Interviewer: The surface in question is a helical patch of the target with greasy residues at its centre, acidic ones around them and a basic stretch nearby. The target is the LapB rubredoxin metal binding domain-containing protein from Candidatus Rokubacteria bacterium, and the binder is an antibody Fv. Both sequences are numbered straight along each chain.
Target: MPAGRSRTSRARRALAVALGRVFLELEMLDEAADQFEKVEVRAPGSAVVHALLGAVFERRGETREAFEEYRRALLLGHAFDWPFRCEACGAAAPMWQDRCAQCRRWNSLRAAGA
Starting binder, VH and VL: VH: EVQLQQSGAELVKPGASVKLSCKASGYTFTDHLMHWVKQRPGRGLEWIGRIFPLLDIVKYNLKFKSKATLTVDKPSSTAYMQLSSLTSEDSAVYYCARQVIGPELGLDYWGQGTTLTVSS VL: QAVVTQESALTTSPGETVTLTCRSSTGAVTLGHRVNWVQEKPRHLFTGLIGGTLNRFPGVPARFSGSLIGNKAALTITGAQTEDEAIYFCALWYNDRVVFGGGTKLTVL

Predicted starting complex, target first:
Amino acid sequence: MPAGRSRTSRARRALAVALGRVFLELEMLDEAADQFEKVEVRAPGSAVVHALLGAVFERRGETREAFEEYRRALLLGHAFDWPFRCEACGAAAPMWQDRCAQCRRWNSLRAAGA
Amino acid sequence: EVQLQQSGAELVKPGASVKLSCKASGYTFTDHLMHWVKQRPGRGLEWIGRIFPLLDIVKYNLKFKSKATLTVDKPSSTAYMQLSSLTSEDSAVYYCARQVIGPELGLDYWGQGTTLTVSS
Amino acid sequence: QAVVTQESALTTSPGETVTLTCRSSTGAVTLGHRVNWVQEKPRHLFTGLIGGTLNRFPGVPARFSGSLIGNKAALTITGAQTEDEAIYFCALWYNDRVVFGGGTKLTVL
């Protein structure tokens, strides 16, 4: 039984990603998806793998499925964890601003966790 | 210069099998997918399938999945298509065509065609 | 199964601009269909012209261009020449499967 983080397991996942990317470049979309799905089973929290599956769906013209995979990649990459929150109303902002966009209070945005 | 040289015309009887060849030159055979296409007069072009020569990975049009078998011989840079259980519906001109690599995806070079006549 | 439709025949004159179209039964043609245009001249001489919807293959004359117009793919020949008289096929890629149109016979008079 292989250990979870063994060199063999990591090497196998890297090979599957590399092979899937070759298949994607050659427009062998079913074969690419098969490789990326193998990695997804073993590493379901990989933002990169979901982005690659999104690319497969996009090239297939399956826009809804591509959107869902890209959205999963963004969530797994914490793209929606905005660094600032309004101390008055709790609204999130992607960067500091002098005025909260939601409640319009001046100088209320603070870094997340403060 | 890229060339795809196909085998000569075939006259065969119904129920037989035939193996058509496509010899590639002027490029790295294993880098490019090879496609096969059927042309009947007045019926346009039908895609049969394609093969990735490096790994022997094939995709077929479902219509041809029981009819055609795609193979390659890497040392001779030759692609093959075997057609089985021939009927008059298999009488056609058959082409091999190379797939490009990269964003301009498509079939850039074509063989000269092999005419197959199935006649009783 | 998807059906790809082209004009059966078009006539033009030397120096004129002509546009051939290619339509999918499944809906609008998009960049995801990676449209391929091929030319057939007499004695089964097939030559690829355009791949990936927009891209001329090396050595193809600049008068040939690929585009999307409305819901269709298009091949435009700007300044048609007598040697452009041929049958033109489009091919649409559905996933990694290929479907050809019926072909357009272009006559240049």
How does the starting binder sit on that patch?

Designer: VH covers most of it. F52, L55 and I57 in CDR-H2 lie against target F23, with F52 and I57 also reaching M28. VH R50 and K59 form salt bridges with target E31 and D30. VL adds R34, which pairs with target E27, and N95, near target D30 and R60. All of this, including every outcome we discuss, is a structure prediction model's opinion of the interface; no laboratory has tested it.

Interviewer: Start with CDR-L3. Is VL N95G deleterious to binding of the target?

Designer: No, it is predicted to be neutral, so the parent stays as it is. N95 packs on target L29 and R60 and hydrogen-bonds to D30 and R60. Glycine has no side chain to do this, and only faint contacts remain. VL R34 also loses its hydrogen bond to the backbone of target R59. The level result suggests that N95's polar contacts contribute little to the prediction.

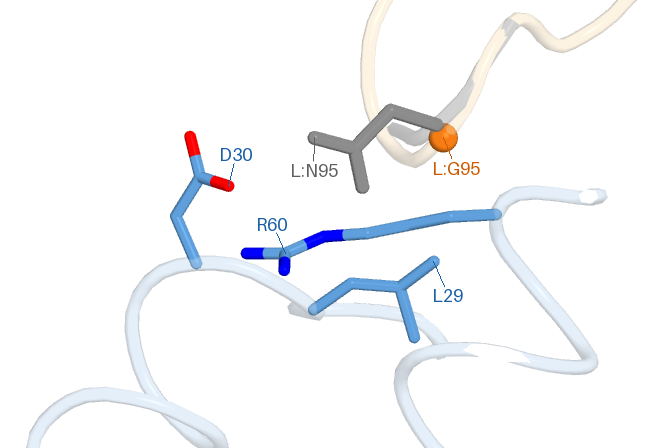
VL N95G beside target residues L29, D30 and R60, with the old side chain gray, the new one orange and the target blue. These views use one predicted model apiece and draw its polar contacts as dashes; only those that persist from model to model count as bonds in the text.

Interviewer: Next, two charged positions at once. True or false: the VH K59N/VL R34E variant would outperform the parent in binding the target.

Designer: False; it is predicted to do far worse, and the parent is kept. K59 pairs with target D30, and R34 pairs with target E27 while also holding the backbone of R59. Asparagine carries no charge, and glutamate puts a negative charge where E27 is already negative. That probably explains why the model cannot settle on a docked arrangement, though the two swaps can't be separated here.

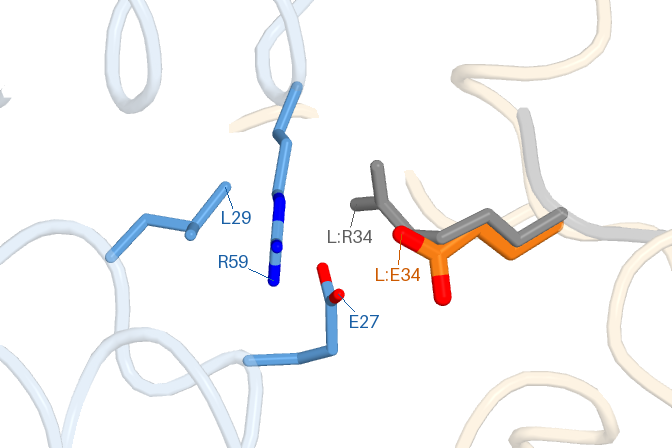
VL R34E laid onto the earlier design's pose, near target residues E27, L29 and R59.

Interviewer: Is VH R50W, in CDR-H2, expected to increase the affinity of the binder for the target?

Designer: No; a large decrease is expected, and the parent carries on unchanged. R50 packs on target M28 and forms a salt bridge with E31. Tryptophan is big and could suit a greasy neighbour, but it has no charge to offer E31. Losing that pairing is the likely reason the predicted complex falls apart.

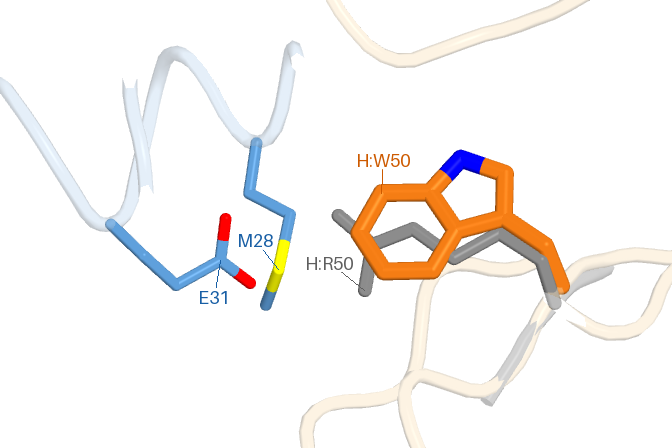
VH R50W laid onto the earlier design's pose, near target residues M28 and E31.

Interviewer: Now four swaps together: VH K59Q/VH L105M/VL G32F/VL D96H. What is the verdict?

Designer: Detrimental, and by a wide margin in the prediction, so the parent stands. Before the swaps, K59 pairs with target D30, L105 packs on E27, G32 only grazes R59, and D96 sits close to the like-charged D30 and E31. Afterwards no reliable interface is left to read. Losing the K59 charge may contribute, but nothing here isolates it, nor shows whether D96H helps or hurts.

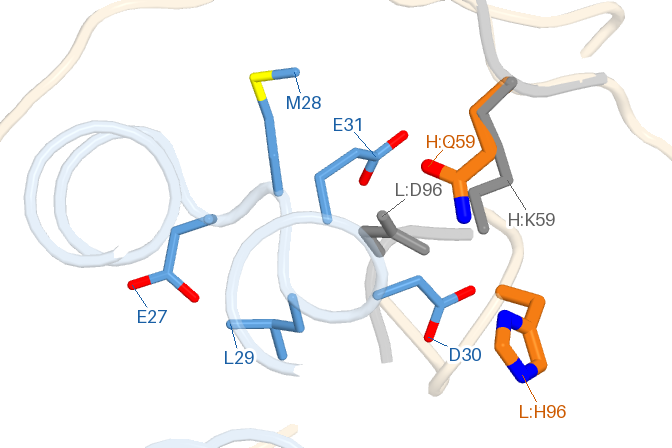
VL D96H and VH K59Q laid onto the earlier design's pose, near target residues E27, M28, L29, D30 and E31.

Interviewer: Does VH P103K/VH L105A, in CDR-H3, reduce binding to the target?

Designer: No, it is predicted to increase it, and this variant becomes the parent. P103 has no steady target contact; K103 comes lightly near E27 and R59. A105 still packs on E27 despite being smaller than leucine. Elsewhere, the backbone of VH G102 now bonds with the backbone of target E25, and VL D96 packs on M28 and L29. R34's packing on E27 and N95's bond to D30 are lost. A positive lysine plausibly suits this acidic surface, but the two swaps share the credit.

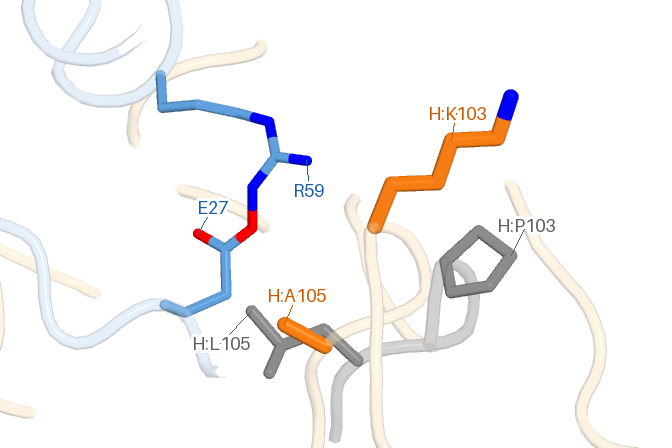
VH L105A and P103K near target residues E27 and R59.

Interviewer: Staying in CDR-H3, tell me if VH Q99H compromises binding.

Designer: It doesn't; the prediction is that it strengthens it, and the variant becomes the parent. Q99 hydrogen-bonds to the backbone of target L26. H99 instead hydrogen-bonds to E27 and packs on it. The cost is VH L33's packing on L26 and G102's bond with E25. Histidine can offer both polarity and a flat ring, which probably makes E27 a good partner for it.

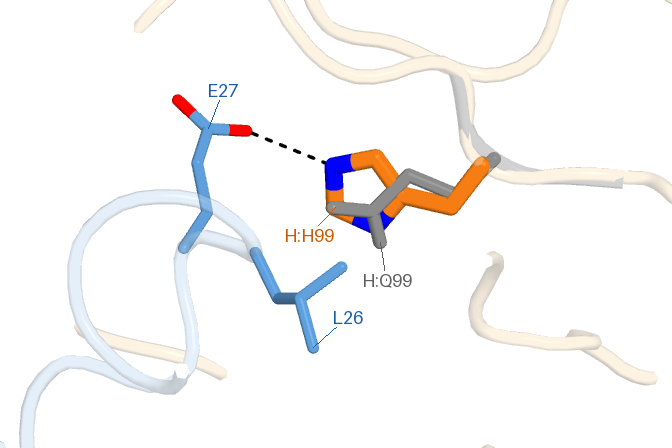
VH Q99H near target residues L26 and E27.

Interviewer: Is VH K59R/VL G32E deleterious to binding of the target?

Designer: Yes, it is predicted to be strongly deleterious, so the parent remains. R59 keeps the positive charge, but its salt bridge moves from target D30 to E31, while it packs on D30. VL E32 packs on target G61, where G32 only grazes R59, R60 and G61. R34 regains packing on E27, yet D96 loses its packing on M28 and L29 and its bond to the backbone of L29. This pair alone can't say which swap does the damage.

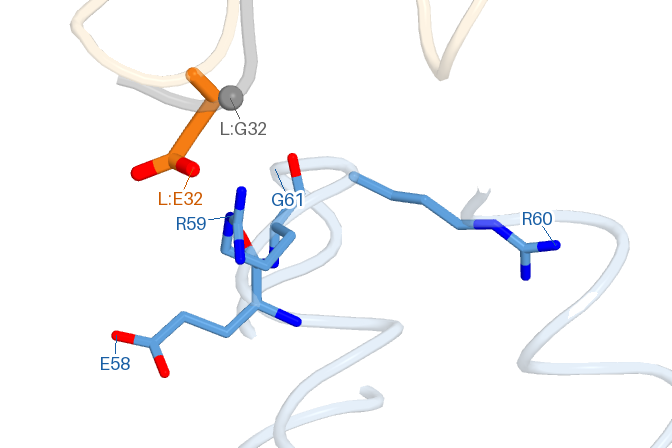
VL G32E near target residues E58, R59, R60 and G61.

Interviewer: True or false: the VL L31T variant, changed in CDR-L1, would outperform the parent in binding the target.

Designer: False, the two are predicted to tie, and the parent is unchanged. Neither leucine nor threonine at 31 has a steady contact with the target. Trading a greasy side chain for a polar one therefore has little to act on at the interface.

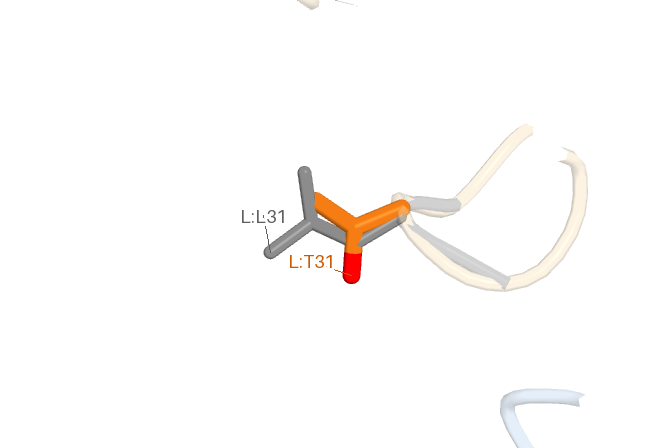
VL L31T, with no target residue close enough to be drawn.

Interviewer: And VL L54S, in CDR-L2: is it expected to increase the affinity of the binder for the target?

Designer: No; no change is expected, and the parent stays. As at 31, the position has no steady target contact before or after, so exchanging leucine for a small polar serine leaves the interface much as it is.

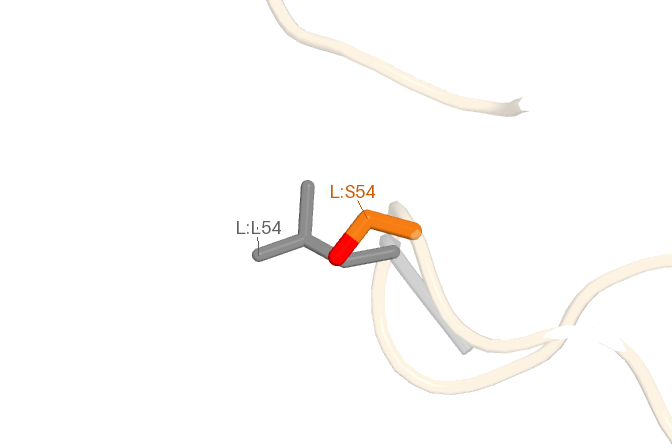
VL L54S, with no target residue close enough to be drawn.

Interviewer: Back to CDR-H2. What is the verdict on VH L55V?

Designer: Detrimental, according to the prediction, so the parent is retained. L55 packs on target F23, and V55 has no steady contact at all. Valine is just as greasy but smaller, so it probably fails to fill the space against F23.

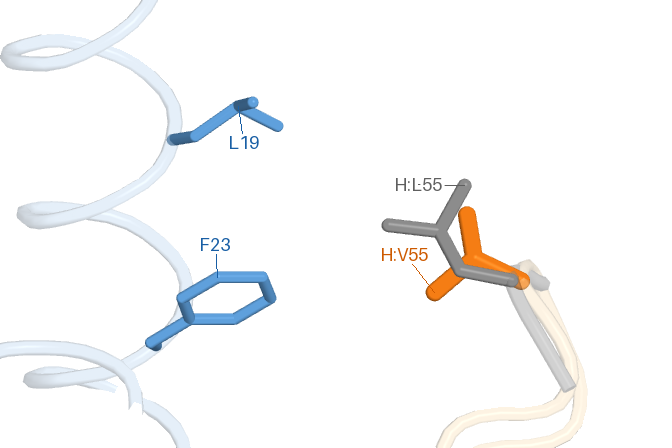
VH L55V near target residues L19 and F23.

Interviewer: Does VH I101S/VH E104P/VL L31T/VL L54S reduce binding to the target?

Designer: No, it is predicted to increase it, and this variant becomes the parent. S101 keeps the packing of I101 on target E25 and L26. Position 104 has no steady target contact with either residue, and neither do the two VL positions. Meanwhile VH L33 packs on L26 again, and K59 adds packing on D30. The VL swaps each tie when tried alone, so the gain more likely comes from the CDR-H3 pair, perhaps partly because E104P removes a negative charge facing an acidic target. The contacts don't settle it.

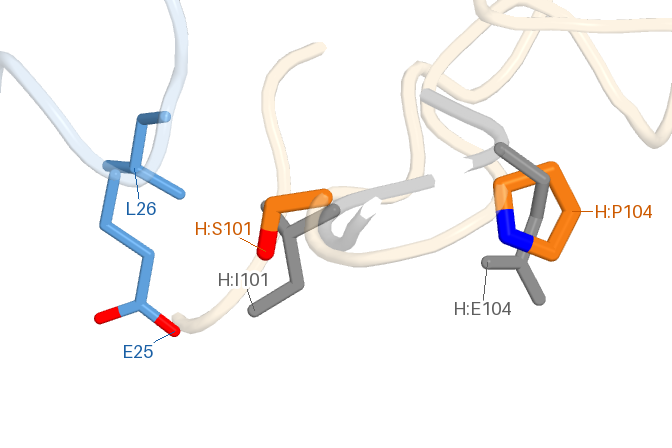
VH I101S and E104P near target residues E25 and L26.

Interviewer: Tell me if VH L33I/VH I57V/VL G32D/VL D96L compromises binding.

Designer: Yes, binding is predicted to be badly compromised, and the parent holds its place. L33 packs on target L26 and M28; I57 packs on F23, M28 and E31. D96 packs on M28, L29 and D30 and hydrogen-bonds to the backbone of L29 and D30, despite lying near acidic side chains. Leucine can't make those side-chain hydrogen bonds, which may matter, but with four swaps and no dependable pose, the blame can't be assigned.

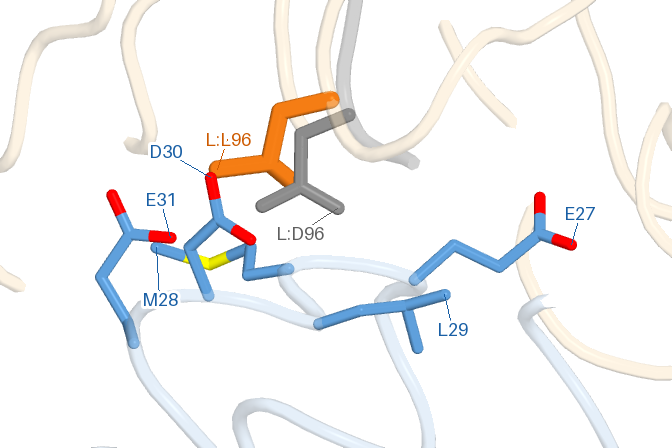
VL D96L laid onto the earlier design's pose, near target residues E27, M28, L29, D30 and E31.

Interviewer: Is VL R34K deleterious to binding of the target?

Designer: Yes, it is predicted to be deleterious, so the parent stays. K34 keeps the salt bridge with target E27 but loses the hydrogen bond to the backbone of R59. VH L33 also stops packing on L26, and S101 on E25. Charge alone seems not to be enough here; arginine's larger polar group probably lets it serve both partners.

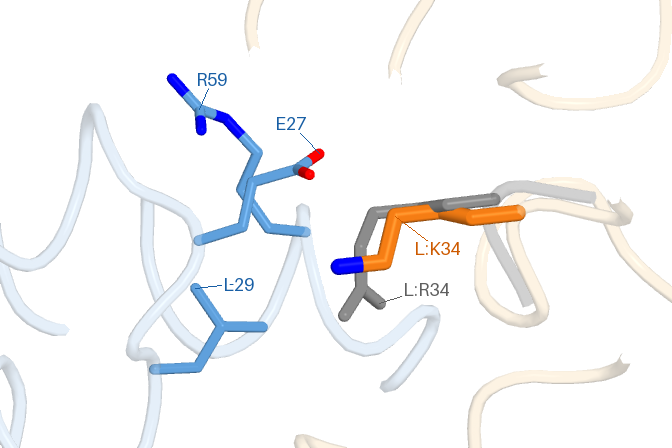
VL R34K near target residues E27, L29 and R59.

Interviewer: One more in CDR-L1. True or false: the VL G32E variant, now without any other swap, would outperform the parent in binding the target.

Designer: False, it is predicted to underperform, and the parent stands. E32 packs on target R60 and G61, where glycine only grazes them and R59. Yet no salt bridge with either arginine appears, and L33's packing on L26 and S101's on E25 are lost. The new contact doesn't seem to repay that.

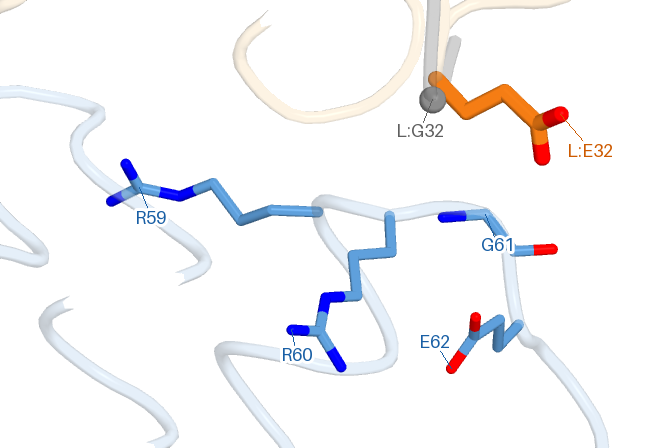
VL G32E near target residues R59, R60, G61 and E62.

Interviewer: Where does that leave the binder?

Designer: The overall best is the variant with the four swaps I101S, E104P, L31T and L54S, built on P103K/L105A and Q99H. It is predicted to be far better than the starting design.
Final binder, VH and VL: VH: EVQLQQSGAELVKPGASVKLSCKASGYTFTDHLMHWVKQRPGRGLEWIGRIFPLLDIVKYNLKFKSKATLTVDKPSSTAYMQLSSLTSEDSAVYYCARHVSGKPAGLDYWGQGTTLTVSS VL: QAVVTQESALTTSPGETVTLTCRSSTGAVTTGHRVNWVQEKPRHLFTGLIGGTSNRFPGVPARFSGSLIGNKAALTITGAQTEDEAIYFCALWYNDRVVFGGGTKLTVL

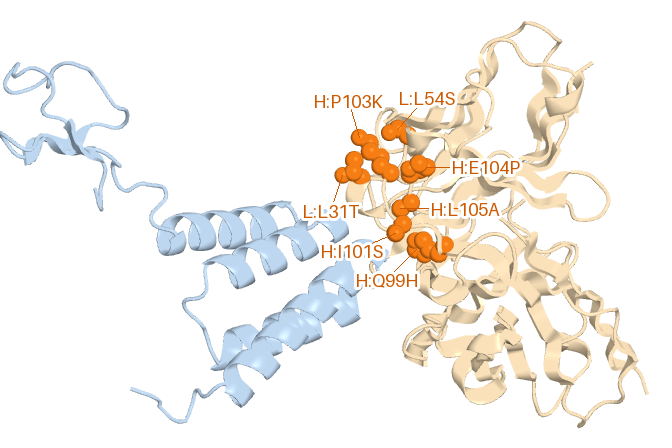
The whole final complex, with the target pale blue, the binder pale orange and the side chains that differ from the start as orange spheres.

Interviewer: So what does this target want from a binder?

Designer: The predictions favor positive charge against its acidic rim and well-sized greasy side chains against its core. VH R50 should stay arginine for E31, and VL R34 should too, since even lysine falls short. VH K59 faces D30 and is best left as lysine, though every swap there came with others. VH L55 needs its full size against F23, while L33, F52 and I57 supply the rest of the greasy contact.

In CDR-H3, histidine at 99 suits E27. Alanine at 105 with lysine at 103, and serine at 101 with proline at 104, are favored as combinations, not as proven single choices. VL G32 is best kept as glycine: glutamate does worse alone, and the other replacements appear only in failed combinations. VL D96 looks worth keeping for its bonds to the target backbone, though that is untested by itself. VL 31, 54 and, at least in the starting design, 95 tolerate change.

What to avoid is losing or reversing the positive charges that face the acids, and trimming the greasy contacts on F23.